The binder covers a patch of the ribonuclease P protein component made mostly of loops, where exposed backbone, prolines and aromatic rings lie beside a charged stretch near the N-terminus. It is an 84-residue minibinder that meets this surface mainly with side chains from its β-strands. All structures here are computed, so every effect on binding is a prediction rather than a measurement.

Target sequence: MERRHRLTCSRQFQEVRRRGRSWSHPLLVLLALGNSLPYSRFGFLVGKRIGKAVMRNRVKRWMREAMRSRLADVFPGWDVVLIARAPIVRADLSNIKQALDSLLRQAGLMPEMPKTPHVTK

Starting binder: EIELPARPKRVKLGDVTQYHWEIELDGREYDVFARINENRPDEVRAYVRDDDRMAPIEAEVEADHLRVRLDGRTVRVSRDGEEQ

The two are predicted to dock like this:
């Protein structure tokens, strides 16, 4: 993920937490705030209650990977913070991607699917 | 059709250029975004953001401008602007 797409300083995180709207999933919380840029930025918070440093770094790495896989589909113009919740320690990358997709759609940060019928698998 | 003087912030990401215009039309303010692939301009994706939502809008790419449908009108804005 390119550096321009990263929230890196506490002021940026604080603005999103103070002014943004939130959506919750058992694995993650998503906060979003509109920005004035032609691209979106992303930050990842993994609190100490998630576990030891090795675990926190693993969770953060997976959250970044999940977000990177959706970067092309997310609308520009948003500052987004993802916060890990405790159950995430037992999730795999696929679970985290599904949680992220759900949150992005609920928040209106991804286009809706076309109206063509979806065949249930 | 109306041409407005708004100039965008823009960023080139590979073959795609992404744009943000702040537009005023009839006393209302709009944030308009676009993704333009210079090799496939017919696949332009454009959006307007209100407080909490992005909505797709119709758009047509020109060499130096973007034409968008906004609030029932065709609006034309320059693609020349500040690189990010």

Mutations are always in the binder. Each candidate is built from and compared with the reference, the best design so far, which is initially the starting binder.

## Candidate 1

Binder Q18 hydrogen-bonds to the backbone of target P38, F33 rests on target P76 and G77, and Y47 lies against target F75. What does Q18M/F33W/Y47N do?

Prediction: It ranks far worse and is discarded. The binder cannot be placed reliably, so no contacts are available to explain the loss.

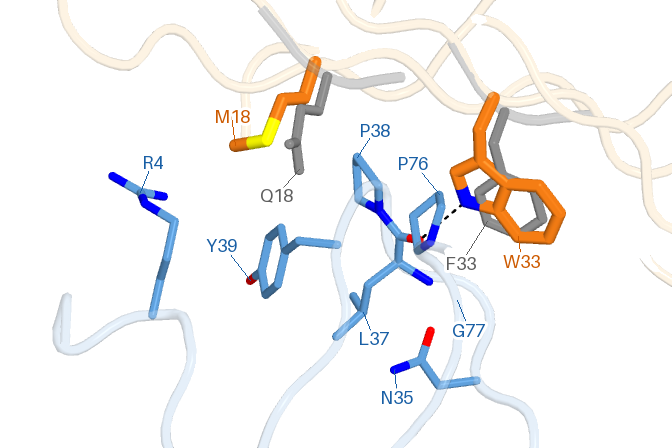
F33W and Q18M near target P38, P76 and G77, with old side chains gray, new ones orange and target residues blue. In every panel, a dashed line is a polar contact in that particular model; the description keeps to bonds found in a majority of the models.

## Candidate 2

On strand 2, V11 touches target R4 and P38, and L13 also touches R4. How does V11A/L13E fare?

Prediction: It ranks better and becomes the reference. A11 meets target Y39, while E13 forms a salt bridge with target R4 and a hydrogen bond with H5, despite the nearby negative charge of E2. The backbone of binder K12 gains a hydrogen bond to target R4, and Q18 loses its own to target P38. Polar partners probably suit this charged stretch, though either mutation could be responsible.

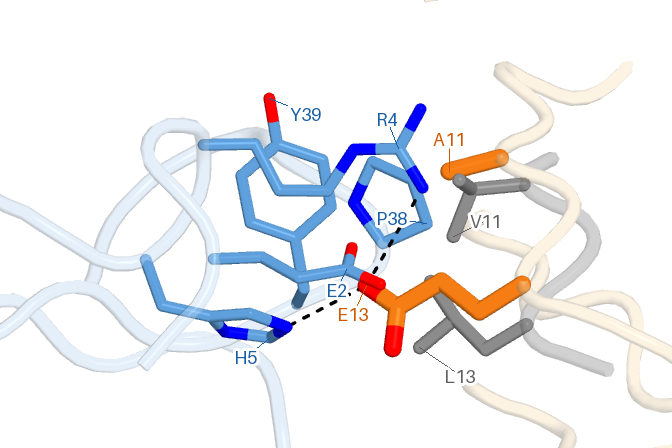
V11A and L13E beside target E2, R4, H5 and Y39.

## Candidate 3

K9 hydrogen-bonds to the backbone of target S36 and leans on P38, R10 grazes that proline, and A11 contacts target Y39. What follows from K9E/R10A/A11V?

Prediction: Predicted affinity is much lower. E9 loses the hydrogen bond, A10 makes no lasting contact, and although V11 reaches target R4, binder K12 no longer bonds to it. The two lost bonds may outweigh the added packing.

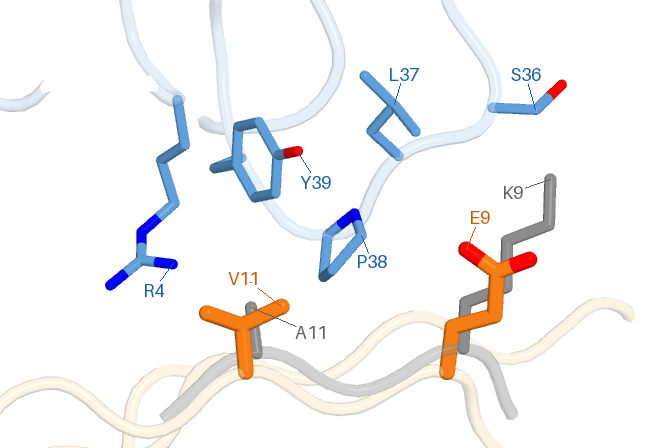
A11V and K9E with target R4, S36, P38 and Y39.

## Candidate 4

K9 holds target S36 and P38, while E13 pairs with target R4 and H5. What happens with K9N/E13K?

Prediction: The calculation strongly disfavors it. The binder sits differently, with N9 disengaged and K13 bonding to target E112 and the R105 backbone. Lysine is plausibly a poor neighbor for the positive target R4.

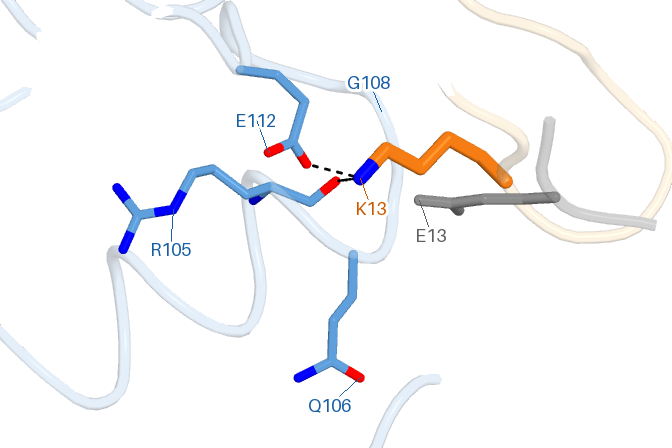
E13K near target R105 and E112, with the old binder laid onto the new pose.

## Candidate 5

H20 on strand 3 covers target S36, L37 and P38 and, like K9, bonds to the S36 backbone. The binder's terminal Q84 touches target P38. Where does K9Y/H20M/Q84M rank?

Prediction: It ranks worse. All three new side chains touch the target loop, but both hydrogen bonds to S36 disappear, as does binder K12's to target R4. Nonpolar contact apparently does not make up for them.

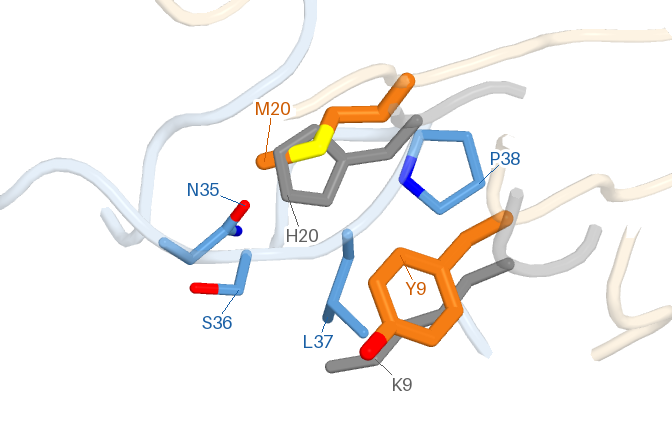
H20M and K9Y along target S36, L37 and P38.

## Candidate 6

Q18 now rests against target P38, and H20 spans target S36 to P38 with its hydrogen bond intact. What is the effect of Q18S/H20L?

Prediction: Predicted affinity is higher, and both mutations are carried forward. S18 still touches target P38, and L20 covers the same three residues without a hydrogen bond. That bond seems dispensable, at least with K9 present, and leucine may fit the nonpolar L37 and P38 of the target better.

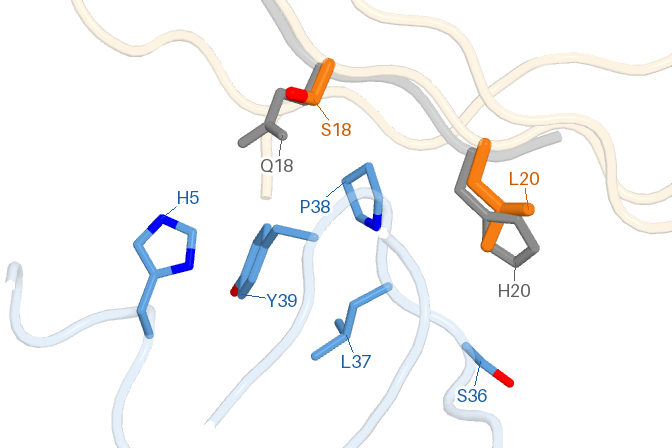
H20L and Q18S against target S36, L37, P38 and Y39.

## Candidate 7

A11 meets target Y39, and F33 contacts target P38, P76 and G77. R49 lies on target W78 and hydrogen-bonds to the backbone of N35 and G77. How does A11D/F33D/R49S compare?

Prediction: It is a far poorer predicted binder, with no dependable placement. Stripping two large side chains from the center of the interface and adding charges beside nonpolar surface could both contribute.

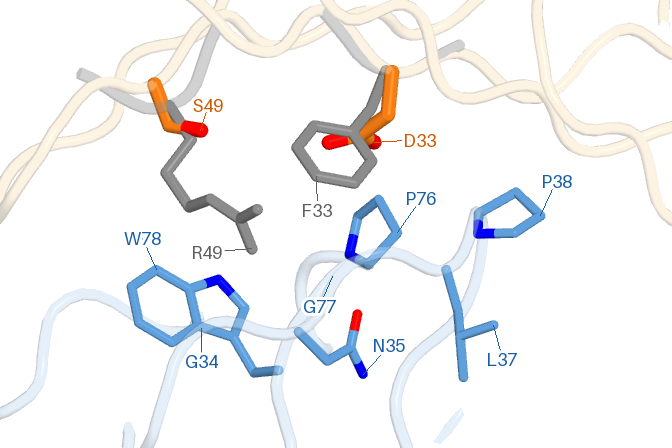
F33D and R49S laid onto the earlier pose, near target N35, P76, G77 and W78.

## Candidate 8

F33 on strand 4 sits against target P38, P76 and G77, and Y47 on strand 5 against target F75 and P76. What if one ring gains a hydroxyl and the other loses one, as in F33Y/Y47F?

Prediction: The candidate ranks far worse. Both rings keep the same neighbors, so the contacts leave the drop unexplained.

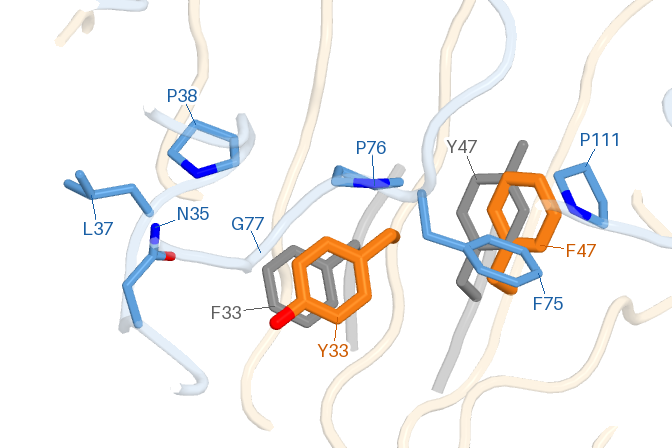
F33Y and Y47F with target P38, F75, P76 and G77.

## Candidate 9

K12 bonds through its backbone to target R4, while R49 bridges target N35 and G77 and lies on W78. What comes of K12D/R49T?

Prediction: It is computed to be highly unfavorable. D12 keeps the backbone bond, but T49 has no stable contact, and binder M54 leaves target W78. Losing arginine's reach and hydrogen bonds is the likely cause, though the charge reversal at position 12 may add to it.

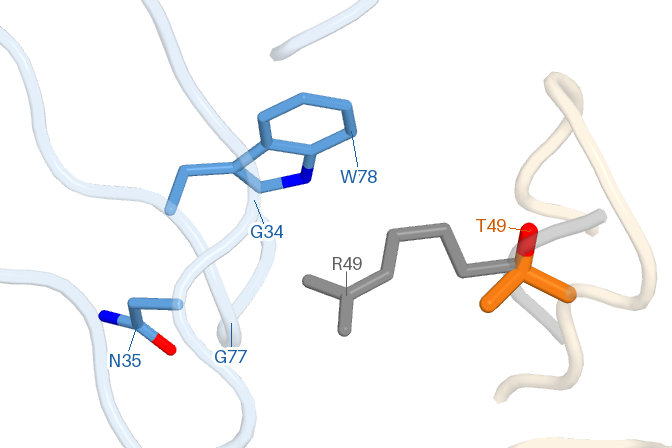
R49T opposite target G34, N35, G77 and W78.

## Candidate 10

L20 covers target S36 to P38, and F33 touches target P38, P76 and G77. How does the calculation treat L20R/F33R?

Prediction: It is strongly disfavored. R20 keeps leucine's neighbors, but R33 trades the ring's packing for hydrogen bonds to the backbone of target N35 and L37, and binder Y47 loses target P76. The new bonds may not repay the cost of partly burying charge.

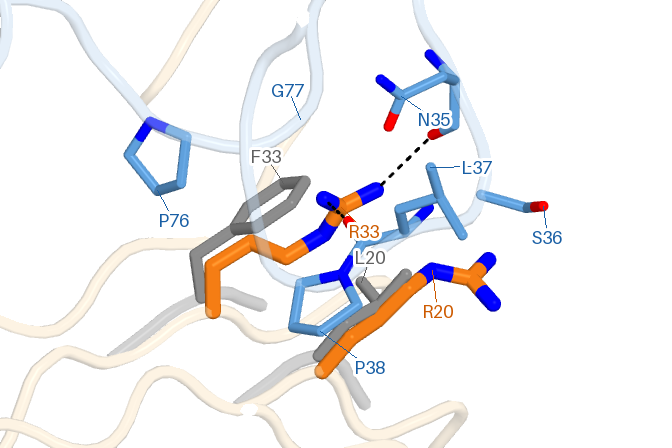
F33R and L20R among target N35, L37, P38 and P76.

## Candidate 11

E13 hydrogen-bonds to target H5 near E2, S18 touches target P38, and L20 lies along the same loop. What does E13A/S18L/L20R bring?

Prediction: Predicted affinity is lower. L18 and R20 retain the loop contacts, but A13 only brushes target E2 and R4, and binder R35 loses a bond to the backbone of target A72. The missing bond to H5 or the new charge at position 20 could be to blame.

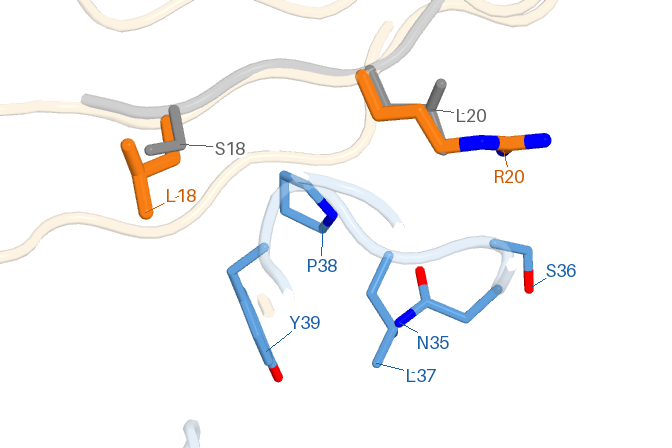
L20R and S18L beside target S36, L37 and P38.

## Candidate 12

L20 contacts target S36 to P38, and F33 links target P38 with P76 and G77. What is the result of enlarging both with L20F/F33Y?

Prediction: This is a poorer predicted binder. F20 keeps the same partners, while Y33 bonds to the backbone of target N35 but leaves P38. Both candidates carrying Y33 lose ground, which hints that a hydroxyl is unwelcome here, although neither tests it alone.

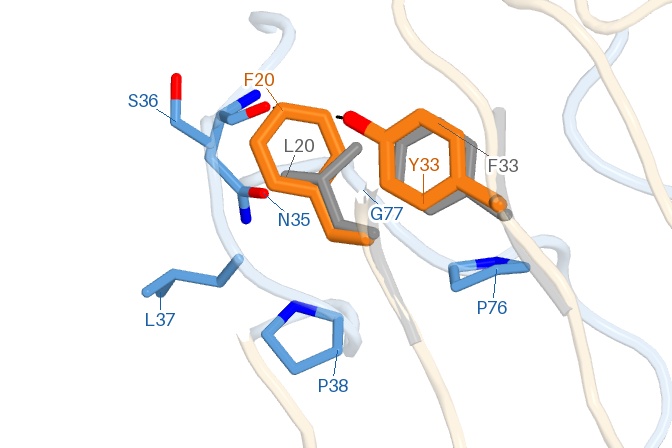
F33Y and L20F near target N35, P38, P76 and G77.

## Candidate 13

E22 skims target S36, and D52, in a binder loop, skims target R21 and W78. Where does E22N/D52L land?

Prediction: It ranks about the same, and the reference stays. L52 settles against target R21, N22 has no regular partner, and binder Y47 loses target P76. These changes may be minor or may cancel.

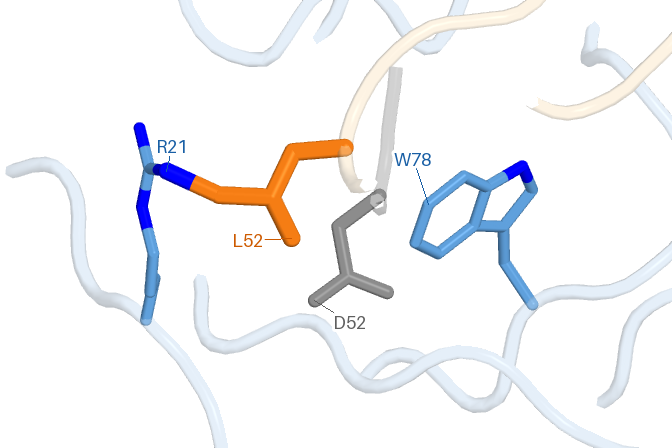
D52L next to target R21 and W78.

## Candidate 14

E22 makes only glancing contact with target S36, whereas Y47 lies on target F75 and P76. How does E22Y/Y47R perform?

Prediction: The calculation disfavors it. Y22 gains nothing, and R47 keeps target F75 but not P76. An aromatic ring probably matches this nonpolar surface better than a flexible, charged chain.

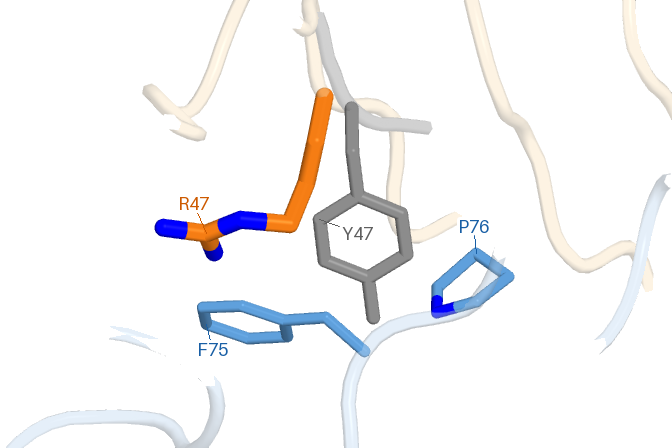
Y47R against target F75 and P76.

## Candidate 15

K9 engages target S36 and P38, while R45 on strand 5 has no consistent contact. What should we expect of K9Q/R45V?

Prediction: It ranks worse. Q9 reproduces lysine's contacts and V45 stays out of the interface, so the contacts offer no explanation.

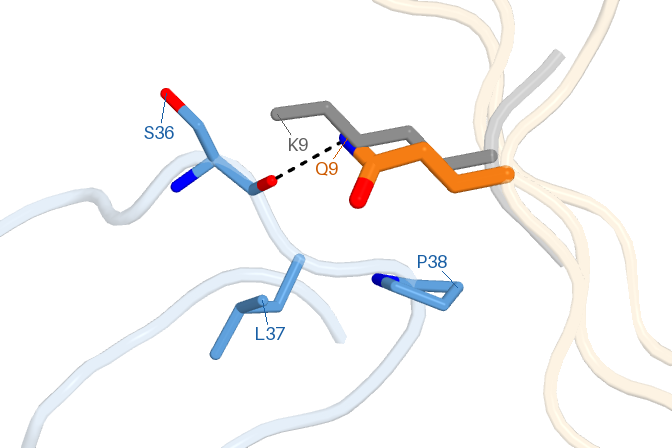
K9Q beside target S36, L37 and P38.

## Candidate 16

K9 bonds to the backbone of target S36, and F33 rests on target P38, P76 and G77. How does K9D/F33M turn out?

Prediction: Predicted affinity is far lower, and the binder's position is uncertain. Aspartate's side chain cannot donate a hydrogen bond and methionine lacks a flat ring, but these are only possible causes.

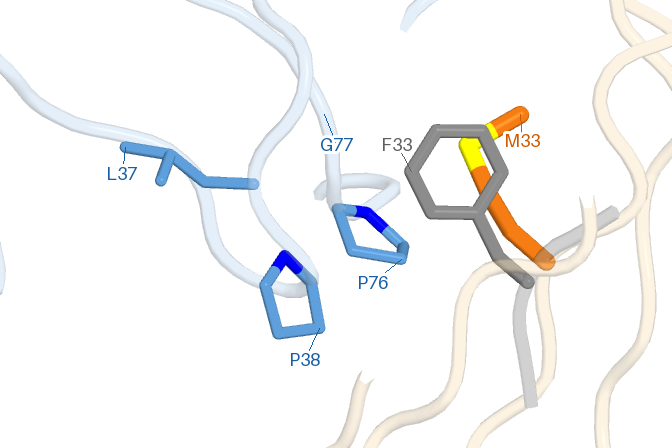
F33M with target L37, P38, P76 and G77.

## Candidate 17

A11 touches target Y39, and D52 lies at the fringe of target R21 and W78. What does A11W/D52L do?

Prediction: It is computed to be unfavorable. W11 spreads over target R4, H5 and Y39 and L52 meets target R21, but binder K12 loses its backbone bond to R4. Since D52L also appears in the neutral candidate 13, tryptophan's bulk is the likelier problem.

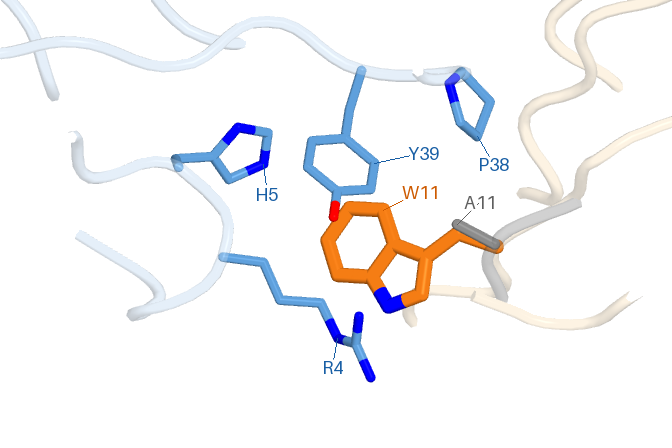
A11W among target R4, H5, P38 and Y39.

## Candidate 18

V16 has no persistent target contact, D52 grazes target R21 and W78, and M54 on strand 6 lies on target F75 and W78. How does V16I/D52G/M54S fare?

Prediction: It is a better predicted binder and becomes the reference. S54 keeps target F75 and hydrogen-bonds to W78, and binder P56 now reaches F75. I16 and G52 make little or no contact. A smaller residue at position 54 may let the strand settle closer, though the three mutations are not tested separately.

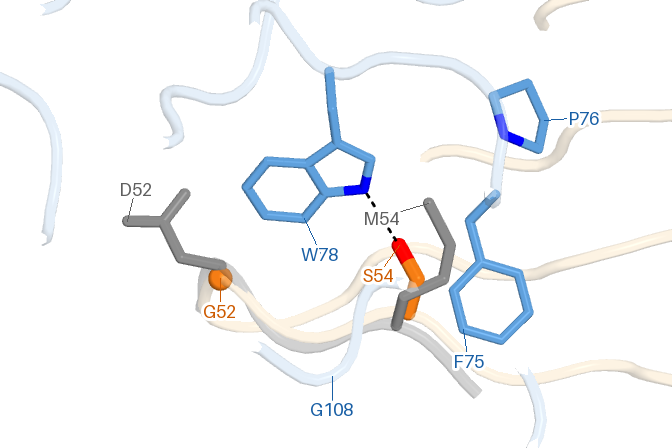
M54S and D52G near target F75 and W78.

## Candidate 19

E22 lightly touches target S36, and P56 sits against target F75. What follows from E22Q/P56W?

Prediction: It ranks far worse. Q22 remains marginal, but the binder shifts, W56 lies on target P111, M113 and P114, and binder S54 loses its bond to target W78. Tryptophan is probably too large for proline's place.

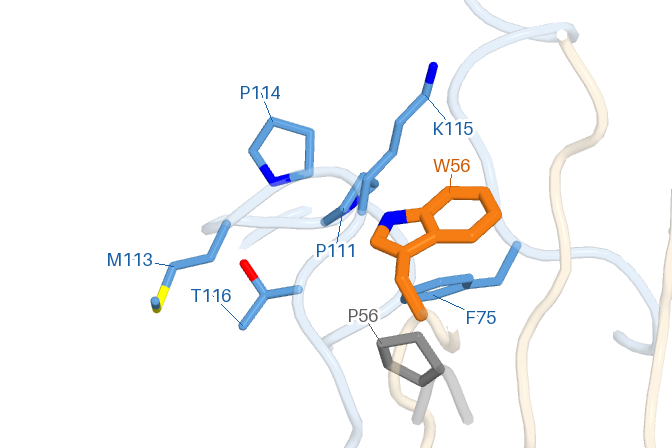
P56W with target F75, P111, M113 and P114.

## What the target favors

The best design is candidate 18, which carries V11A/L13E/V16I/Q18S/H20L/D52G/M54S. It ranks far better than the start, and its interface is predicted with confidence.

Final binder: EIELPARPKRAKEGDITSYLWEIELDGREYDVFARINENRPDEVRAYVRDDGRSAPIEAEVEADHLRVRLDGRTVRVSRDGEEQ

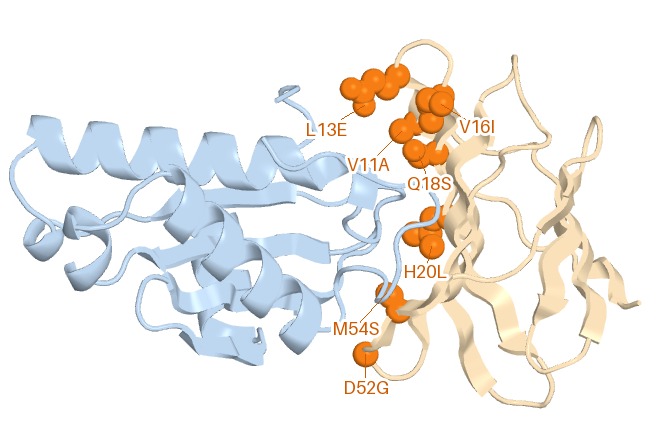
The final complex, with the target pale blue, the binder pale orange and side chains that differ from the start as orange spheres.

Because mutations always come in groups here, preferences at single positions are inferences. At the center, the predictions favor nonpolar packing: binder L20 on target S36 to P38, F33 on target P38, P76 and G77, and Y47 on target F75 and P76. They also favor long hydrogen-bond donors for the target's exposed backbone, with binder K9 reaching S36 and binder R49 bridging N35 and G77.

Toward the edges, the predictions favor small or polar side chains. Binder A11 touches target Y39 and appears to leave room for binder K12's backbone bond to target R4. Binder E13 bonds to target H5, S18 meets target P38, S54 bonds to target W78, and P56 rests on target F75.

The calculation disfavors candidates that replace K9 or F33, shorten R49, put positive charge at binder positions 13, 20 or 47, or place tryptophan at 11 or 56. On this surface, a new contact tends not to raise predicted affinity when it comes at the expense of the central packing or the hydrogen bonds around it.